# Reshaping an antibody Fv against a RusA-like resolvase

The site on this RusA-like resolvase posed a problem of mixed chemistry. Nonpolar side chains lay among arginines, an aspartate and an asparagine, so a binder had to cover oily surface without stranding polar groups. All structures and binding outcomes here were computed predictions, and none was measured in an assay.

Target: MTAPFEVRIDLPWSRPPLTANQRMHWAAKAKTTREVRAAAAVIARNLPRADRLVVTLHYQPSQNRRRDRHNLWPTVKALVDGLVDAGVVPDDDTEHVSTPEPVIHTPASTAALWLVLHYPTTEVS

Starting Fv: VH: EVQLLESGGGLVQPGGSLRLSCAASGFIFRIYLMSWVRQAPGKGLEWVSSIRFDGSNKYYADSVKGRFTISRDNSKNTLYLQMNSLRAEDTAVYYCARESLYVKDSEYGTPVWGQGTTVTVSS VL: QAVLTQPASLSASPGASASLTCTLRSGSIDNKHFIYWYQQKPGSPPQYLLRYLSDKLKQQGSGVPSRFSGSKDASANAGILLISGLQSEDEADYYCMIQHGNRWVFGGGTKLTVL

Numbering ran sequentially along each chain. Binder residues carry VH or VL; unprefixed residues are the target's. Each design was built from and compared with the reference, the best design so far.

## Design 1

VH changed from I to L at position 31, F to W at 53, D to L at 54 and K to E at 104. VH I31 had contacted F5 and P48, VH F53 had covered P48 and R49, and VH D54 had grazed R49. VH K104 had touched D10 and paired backbones with R8, despite their like charges.

Predicted binding deteriorated sharply. No reliable pose emerged, and no single change could be blamed.

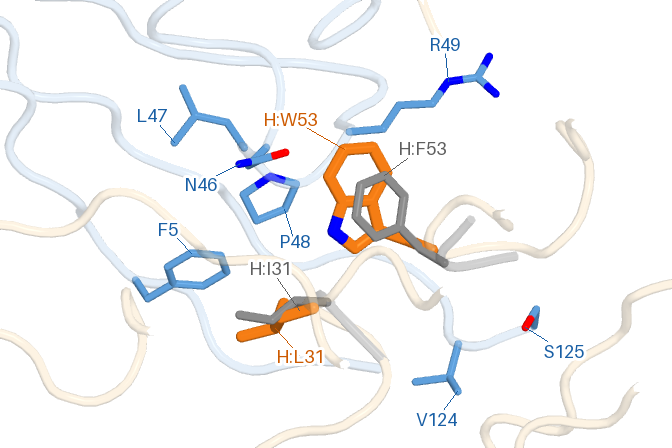
VH F to W at position 53 and I to L at 31 near F5, P48 and R49, with old side chains gray, new ones orange and target residues blue. Only one of the repeated predictions is pictured each time, with dashes for its possible hydrogen bonds; only those that persist from model to model count as bonds in the text.

## Design 2

The changes were S to T at VH position 100 and L to P at VL position 57. The serine's backbone had hydrogen-bonded to N46, and the leucine had rested against D10, P12 and I43.

With these applied, binding was expected to weaken greatly. The pose was uncertain; proline or branched threonine may have distorted a contacting loop.

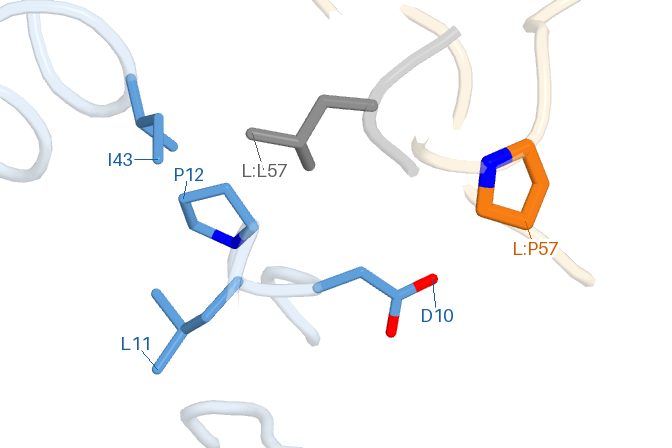
VL L to P at position 57, superposed near D10, P12 and I43.

## Design 3

This design changed R to Y at VH position 30 and Q to L at VL position 99. The arginine had touched T2; the glutamine had lain against R45 and hydrogen-bonded to N46.

The computed call: worse. No dependable pose resulted. Leucine could not supply the glutamine's hydrogen bond, one possible cost.

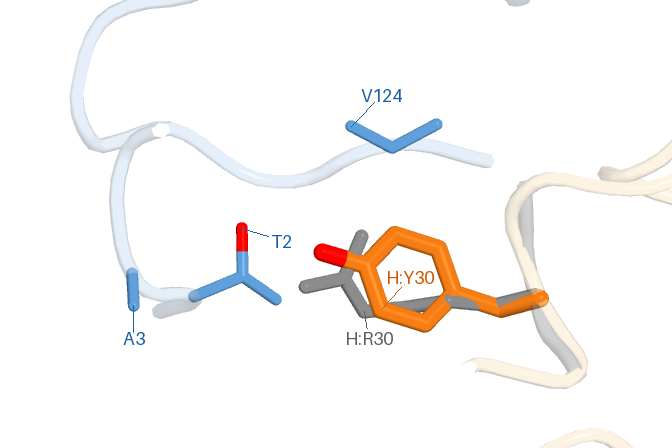
VH R to Y at position 30, superposed near T2 and A3.

## Design 4

L to N at VH position 33 accompanied L to M at VL position 57. The first leucine had brushed N46, and the second had met D10, P12 and I43.

Built from the reference, this variant was predicted to be much the weaker binder. Its placement was unresolved, leaving the cause open.

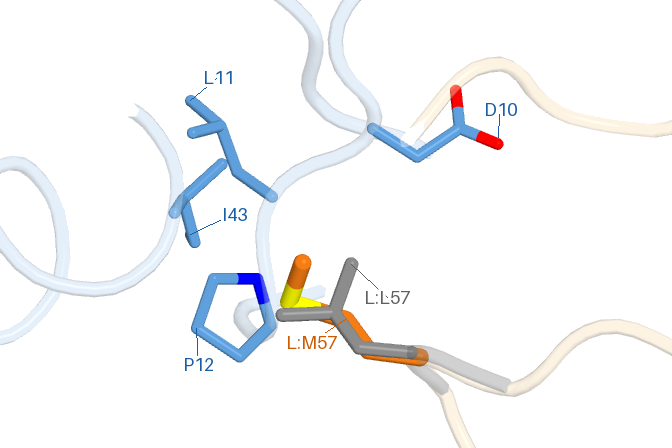
VL L to M at position 57, superposed near D10, P12 and I43.

## Design 5

The only change was D to F at VH position 54, where aspartate had just reached R49.

Modelled binding deteriorated, with no settled pose. A bulky hydrophobe perhaps suited this positively charged edge less than a small acid did.

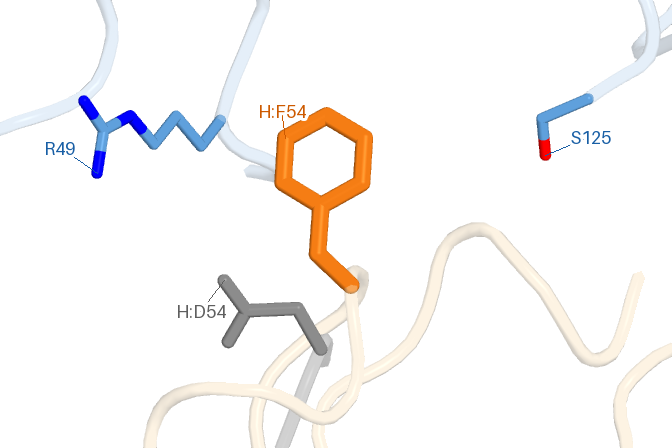
VH D to F at position 54 beside R49 and S125.

## Design 6

R to Y at VH position 52 came with L to I at VL position 57. The arginine had sat near the like-charged R49, and the leucine against D10, P12 and I43.

With both applied, binding was expected to strengthen, and this became the reference. VH Y52 lay against R49 and hydrogen-bonded to it, while VL I57 kept P12 and I43. VL L53 gained contact with V42, and the VL Q99 backbone bonded to R45. Relief of charge repulsion was a plausible reason, though neither change was isolated.

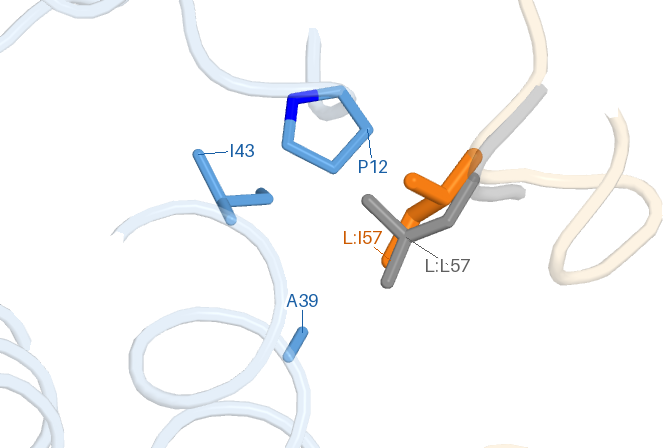
VL L to I at position 57, superposed near P12, A39 and I43.

## Design 7

VL changed from K to L at position 56, where lysine had skimmed P12.

The computed call: better, and the change was kept. Leucine only brushed P12 and W13, while VH R30 gained a hydrogen bond to the A3 backbone and VH K104 met D10. A nonpolar residue may have suited these rings, although such light contact explained little.

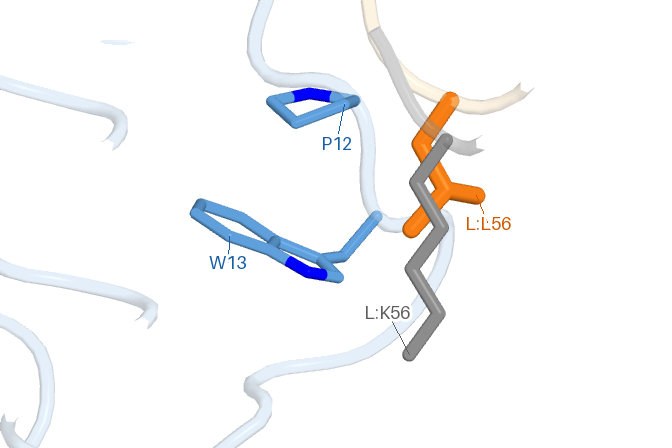
VL K to L at position 56 beside P12 and W13.

## Design 8

VH changed from F to N at position 53 and E to H at 99. The phenylalanine had covered L47, P48 and R49; the glutamate had grazed N46.

This variant was predicted to be the stronger binder and replaced the reference. VH N53 retained P48 and hydrogen-bonded to the R49 backbone, VH H99 grazed N46, and VH Y52 bonded to the R45 backbone. These bonds may have outweighed packing lost elsewhere on F5, A39 and N46, but the changes shared the credit.

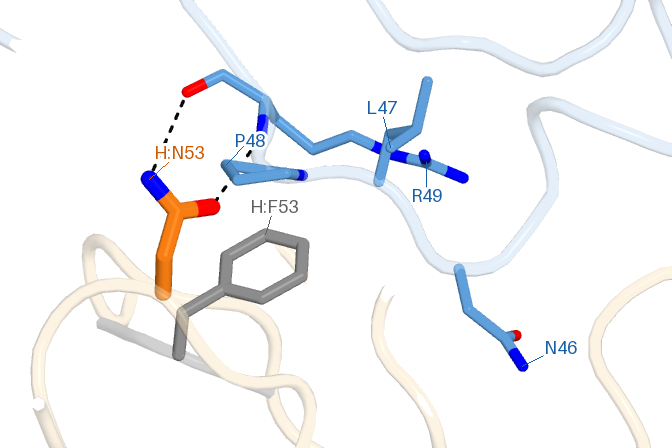
VH F to N at position 53 beside L47, P48 and R49.

## Design 9

The change was E to S at VH position 107, which had no persistent target contact.

Predicted binding remained comparable, so the reference stood. Serine made no lasting contact either, suggesting a position outside the interface.

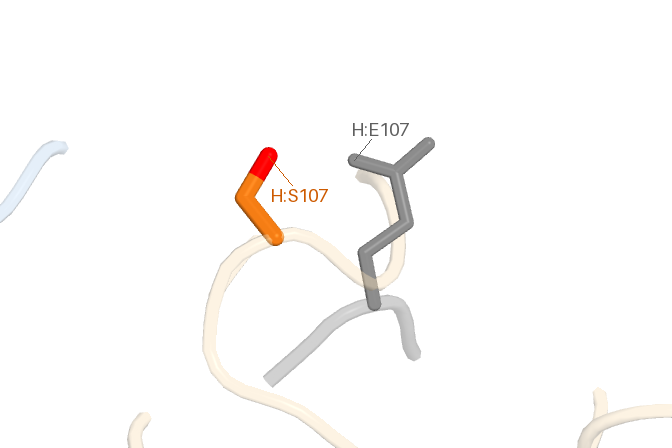
VH E to S at position 107, with no target residue near enough to draw.

## Design 10

VL changed from Q to E at position 99, where glutamine had leaned on R45.

With this applied, binding was expected to persist about unchanged, and the change was set aside. Glutamate added a salt bridge to R45 and a hydrogen bond to N46. Other contacts formed too, but VH Y52 lost its R45 backbone bond. The cost of stripping water from the charges may have offset the gains.

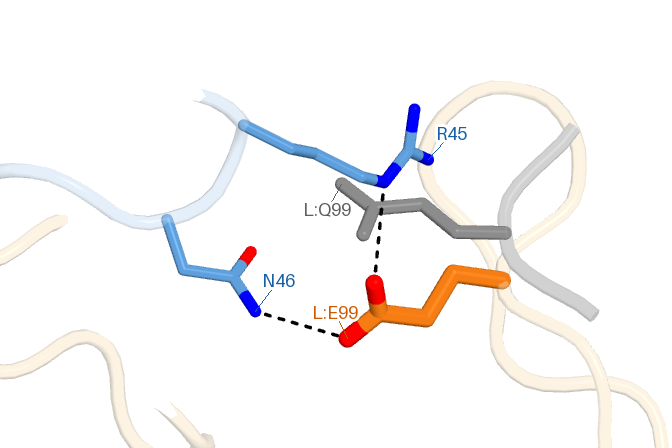
VL Q to E at position 99 beside R45 and N46.

## Design 11

VH changed from I to N at position 31, H to D at 99, L to I at 101 and Y to M at 102. VH I31 had contacted F5, and VH Y102 had contacted I9 and D10. VH H99 had brushed N46, and VH L101 had skimmed N46 through P48.

The computed call: far worse. No trustworthy pose remained, possibly because several nonpolar contacts were disturbed together.

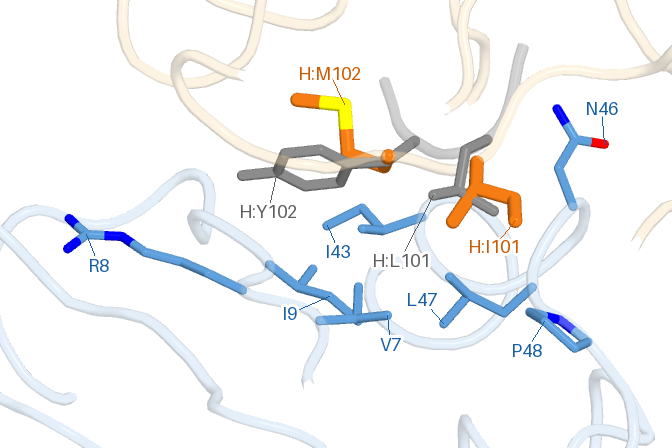
VH Y to M at position 102 and L to I at 101 near I9, I43 and L47.

## Design 12

I to D at VH position 31 replaced a side chain resting on F5.

This variant was modelled as a much weaker binder than the reference, without a clear pose. Putting a charge against an aromatic ring probably spoiled a useful hydrophobic contact.

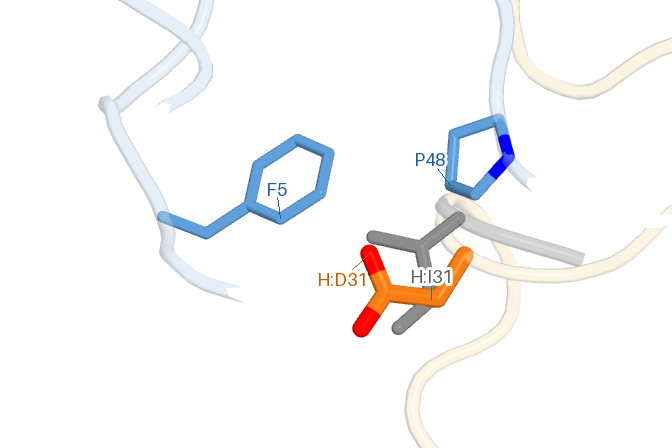
VH I to D at position 31, superposed near F5 and P48.

## Design 13

VH changed from N to D at position 57 and T to Q at 110; VL changed from Q to E at 99 and R to G at 103. VH N57 had grazed R49, VL Q99 had leaned on R45, and the others had lacked stable contacts.

Predicted binding improved, and all four changes were carried forward. VH D57 formed a salt bridge with R49, while VL E99 paired with R45 and bonded to N46. VH Q110 and VL G103 stayed unengaged, and VH Y52 and VH N53 lost their bonds to the target backbone. Since VL E99 alone had been neutral, the R49 bridge was a plausible but unproven contributor.

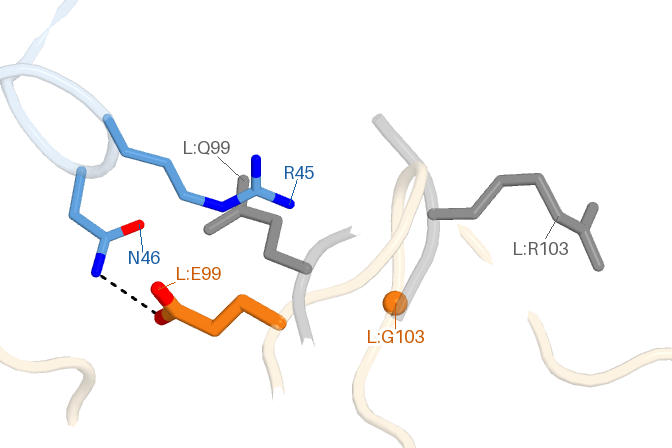
VL Q to E at position 99 and R to G at 103, with R45 and N46.

## Design 14

VH changed from R to Q at position 30, I to T at 31, D to E at 57 and Y to F at 102. Respectively, the old residues had brushed A3 through F5, contacted F5, paired with R49 and rested on I43.

With these applied, binding was expected to weaken. VH E57 and VH F102 preserved their contacts, but VH Q30 disengaged and VH T31 merely skimmed V7 and P48. Uncovering F5 seemed the likeliest cost, despite new contacts with D10 and A39.

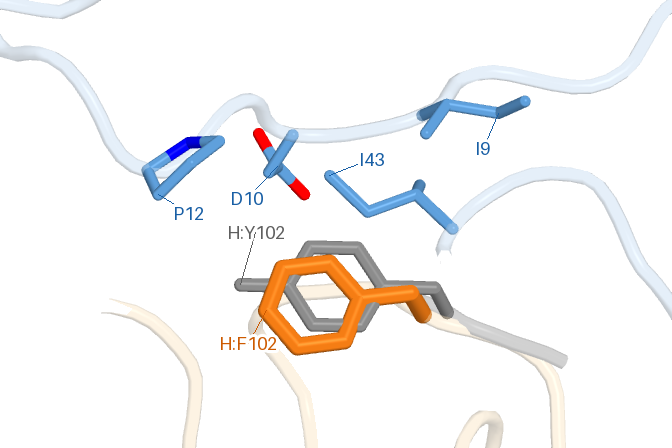
VH Y to F at position 102 near I9, D10 and I43.

## Design 15

The change was L to V at VH position 33, where leucine had pressed against N46.

The computed call: better, giving a new reference. Valine kept that contact, VH Y52 and VH N53 regained their bonds to the target backbone, and VH Y59 hydrogen-bonded to R49. The shorter side chain may have let its neighbours settle closer.

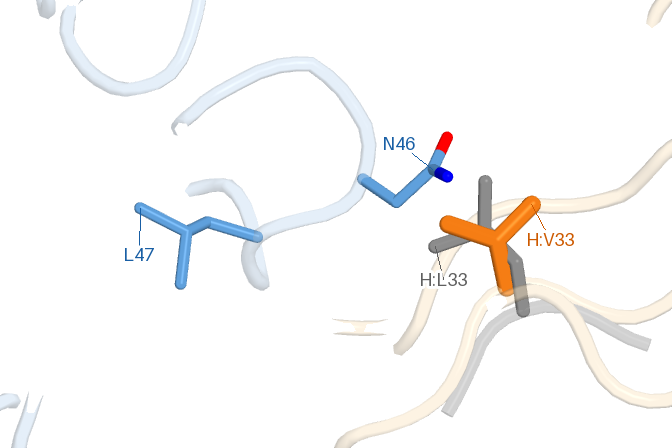
VH L to V at position 33 beside N46 and L47.

## Design 16

VL changed from I to V at position 35 and N to D at 102. The isoleucine had made no sustained contact, and the asparagine had grazed R45.

This variant was predicted to bind neither more strongly nor more weakly, and the reference stayed. VL V35 remained unengaged, VL D102 only grazed R45, and VL E99 lost its salt bridge. Another acid near R45 apparently offered little.

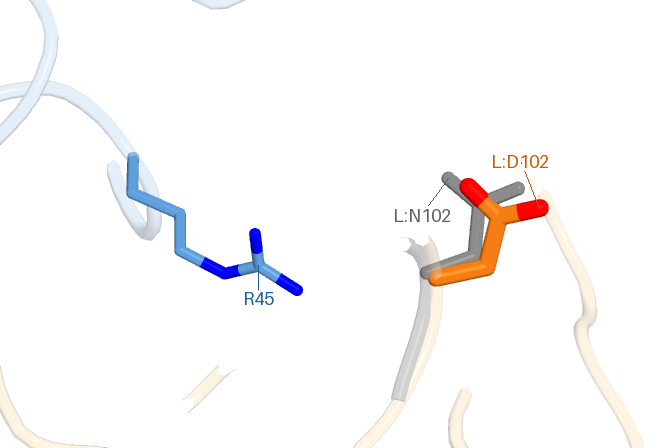
VL N to D at position 102 beside R45.

## What the predictions favored

Design 15 was the best overall, combining the changes from designs 6, 7, 8, 13 and 15. Its interface was confidently modelled, and its predicted binding was far better than at the start.

Final Fv: VH: EVQLLESGGGLVQPGGSLRLSCAASGFIFRIYVMSWVRQAPGKGLEWVSSIYNDGSDKYYADSVKGRFTISRDNSKNTLYLQMNSLRAEDTAVYYCARHSLYVKDSEYGQPVWGQGTTVTVSS VL: QAVLTQPASLSASPGASASLTCTLRSGSIDNKHFIYWYQQKPGSPPQYLLRYLSDLIKQQGSGVPSRFSGSKDASANAGILLISGLQSEDEADYYCMIEHGNGWVFGGGTKLTVL

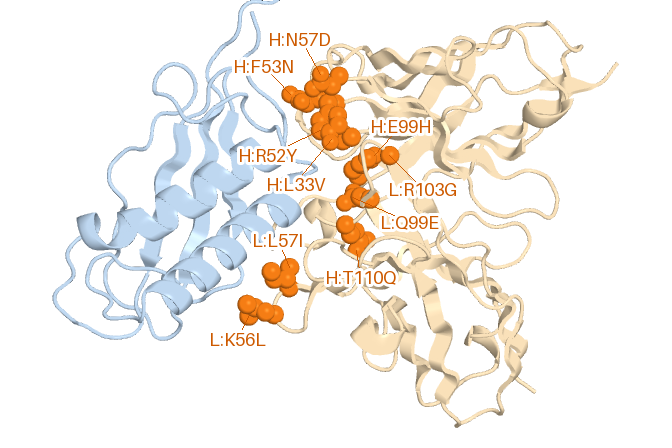
The final complex, with the target pale blue, the binder pale orange and side chains differing from the start as orange spheres.

Around R49, the predictions favored hydrogen-bonding and acidic partners: VH Y52, VH N53, VH D57 and VH Y59. At N46 they favored compact VH V33, alongside VH H99, VH S100 and VH L101. VL E99 and the VL G101 backbone engaged R45, although that glutamate alone brought no clear gain.

The nonpolar patches favored hydrophobic cover: VH I31 on F5, VH Y102 on I43, VL F34 and VL L53 on V42, and VL L56 and VL I57 on P12.

The clearest things to avoid were an acid at VH 31 and a bulky hydrophobe at VH 54. Arginine at VH 52, asparagine at VH 33, proline or methionine at VL 57, and leucine at VL 99 also looked unfavorable in the predictions, though each was assessed only alongside other changes.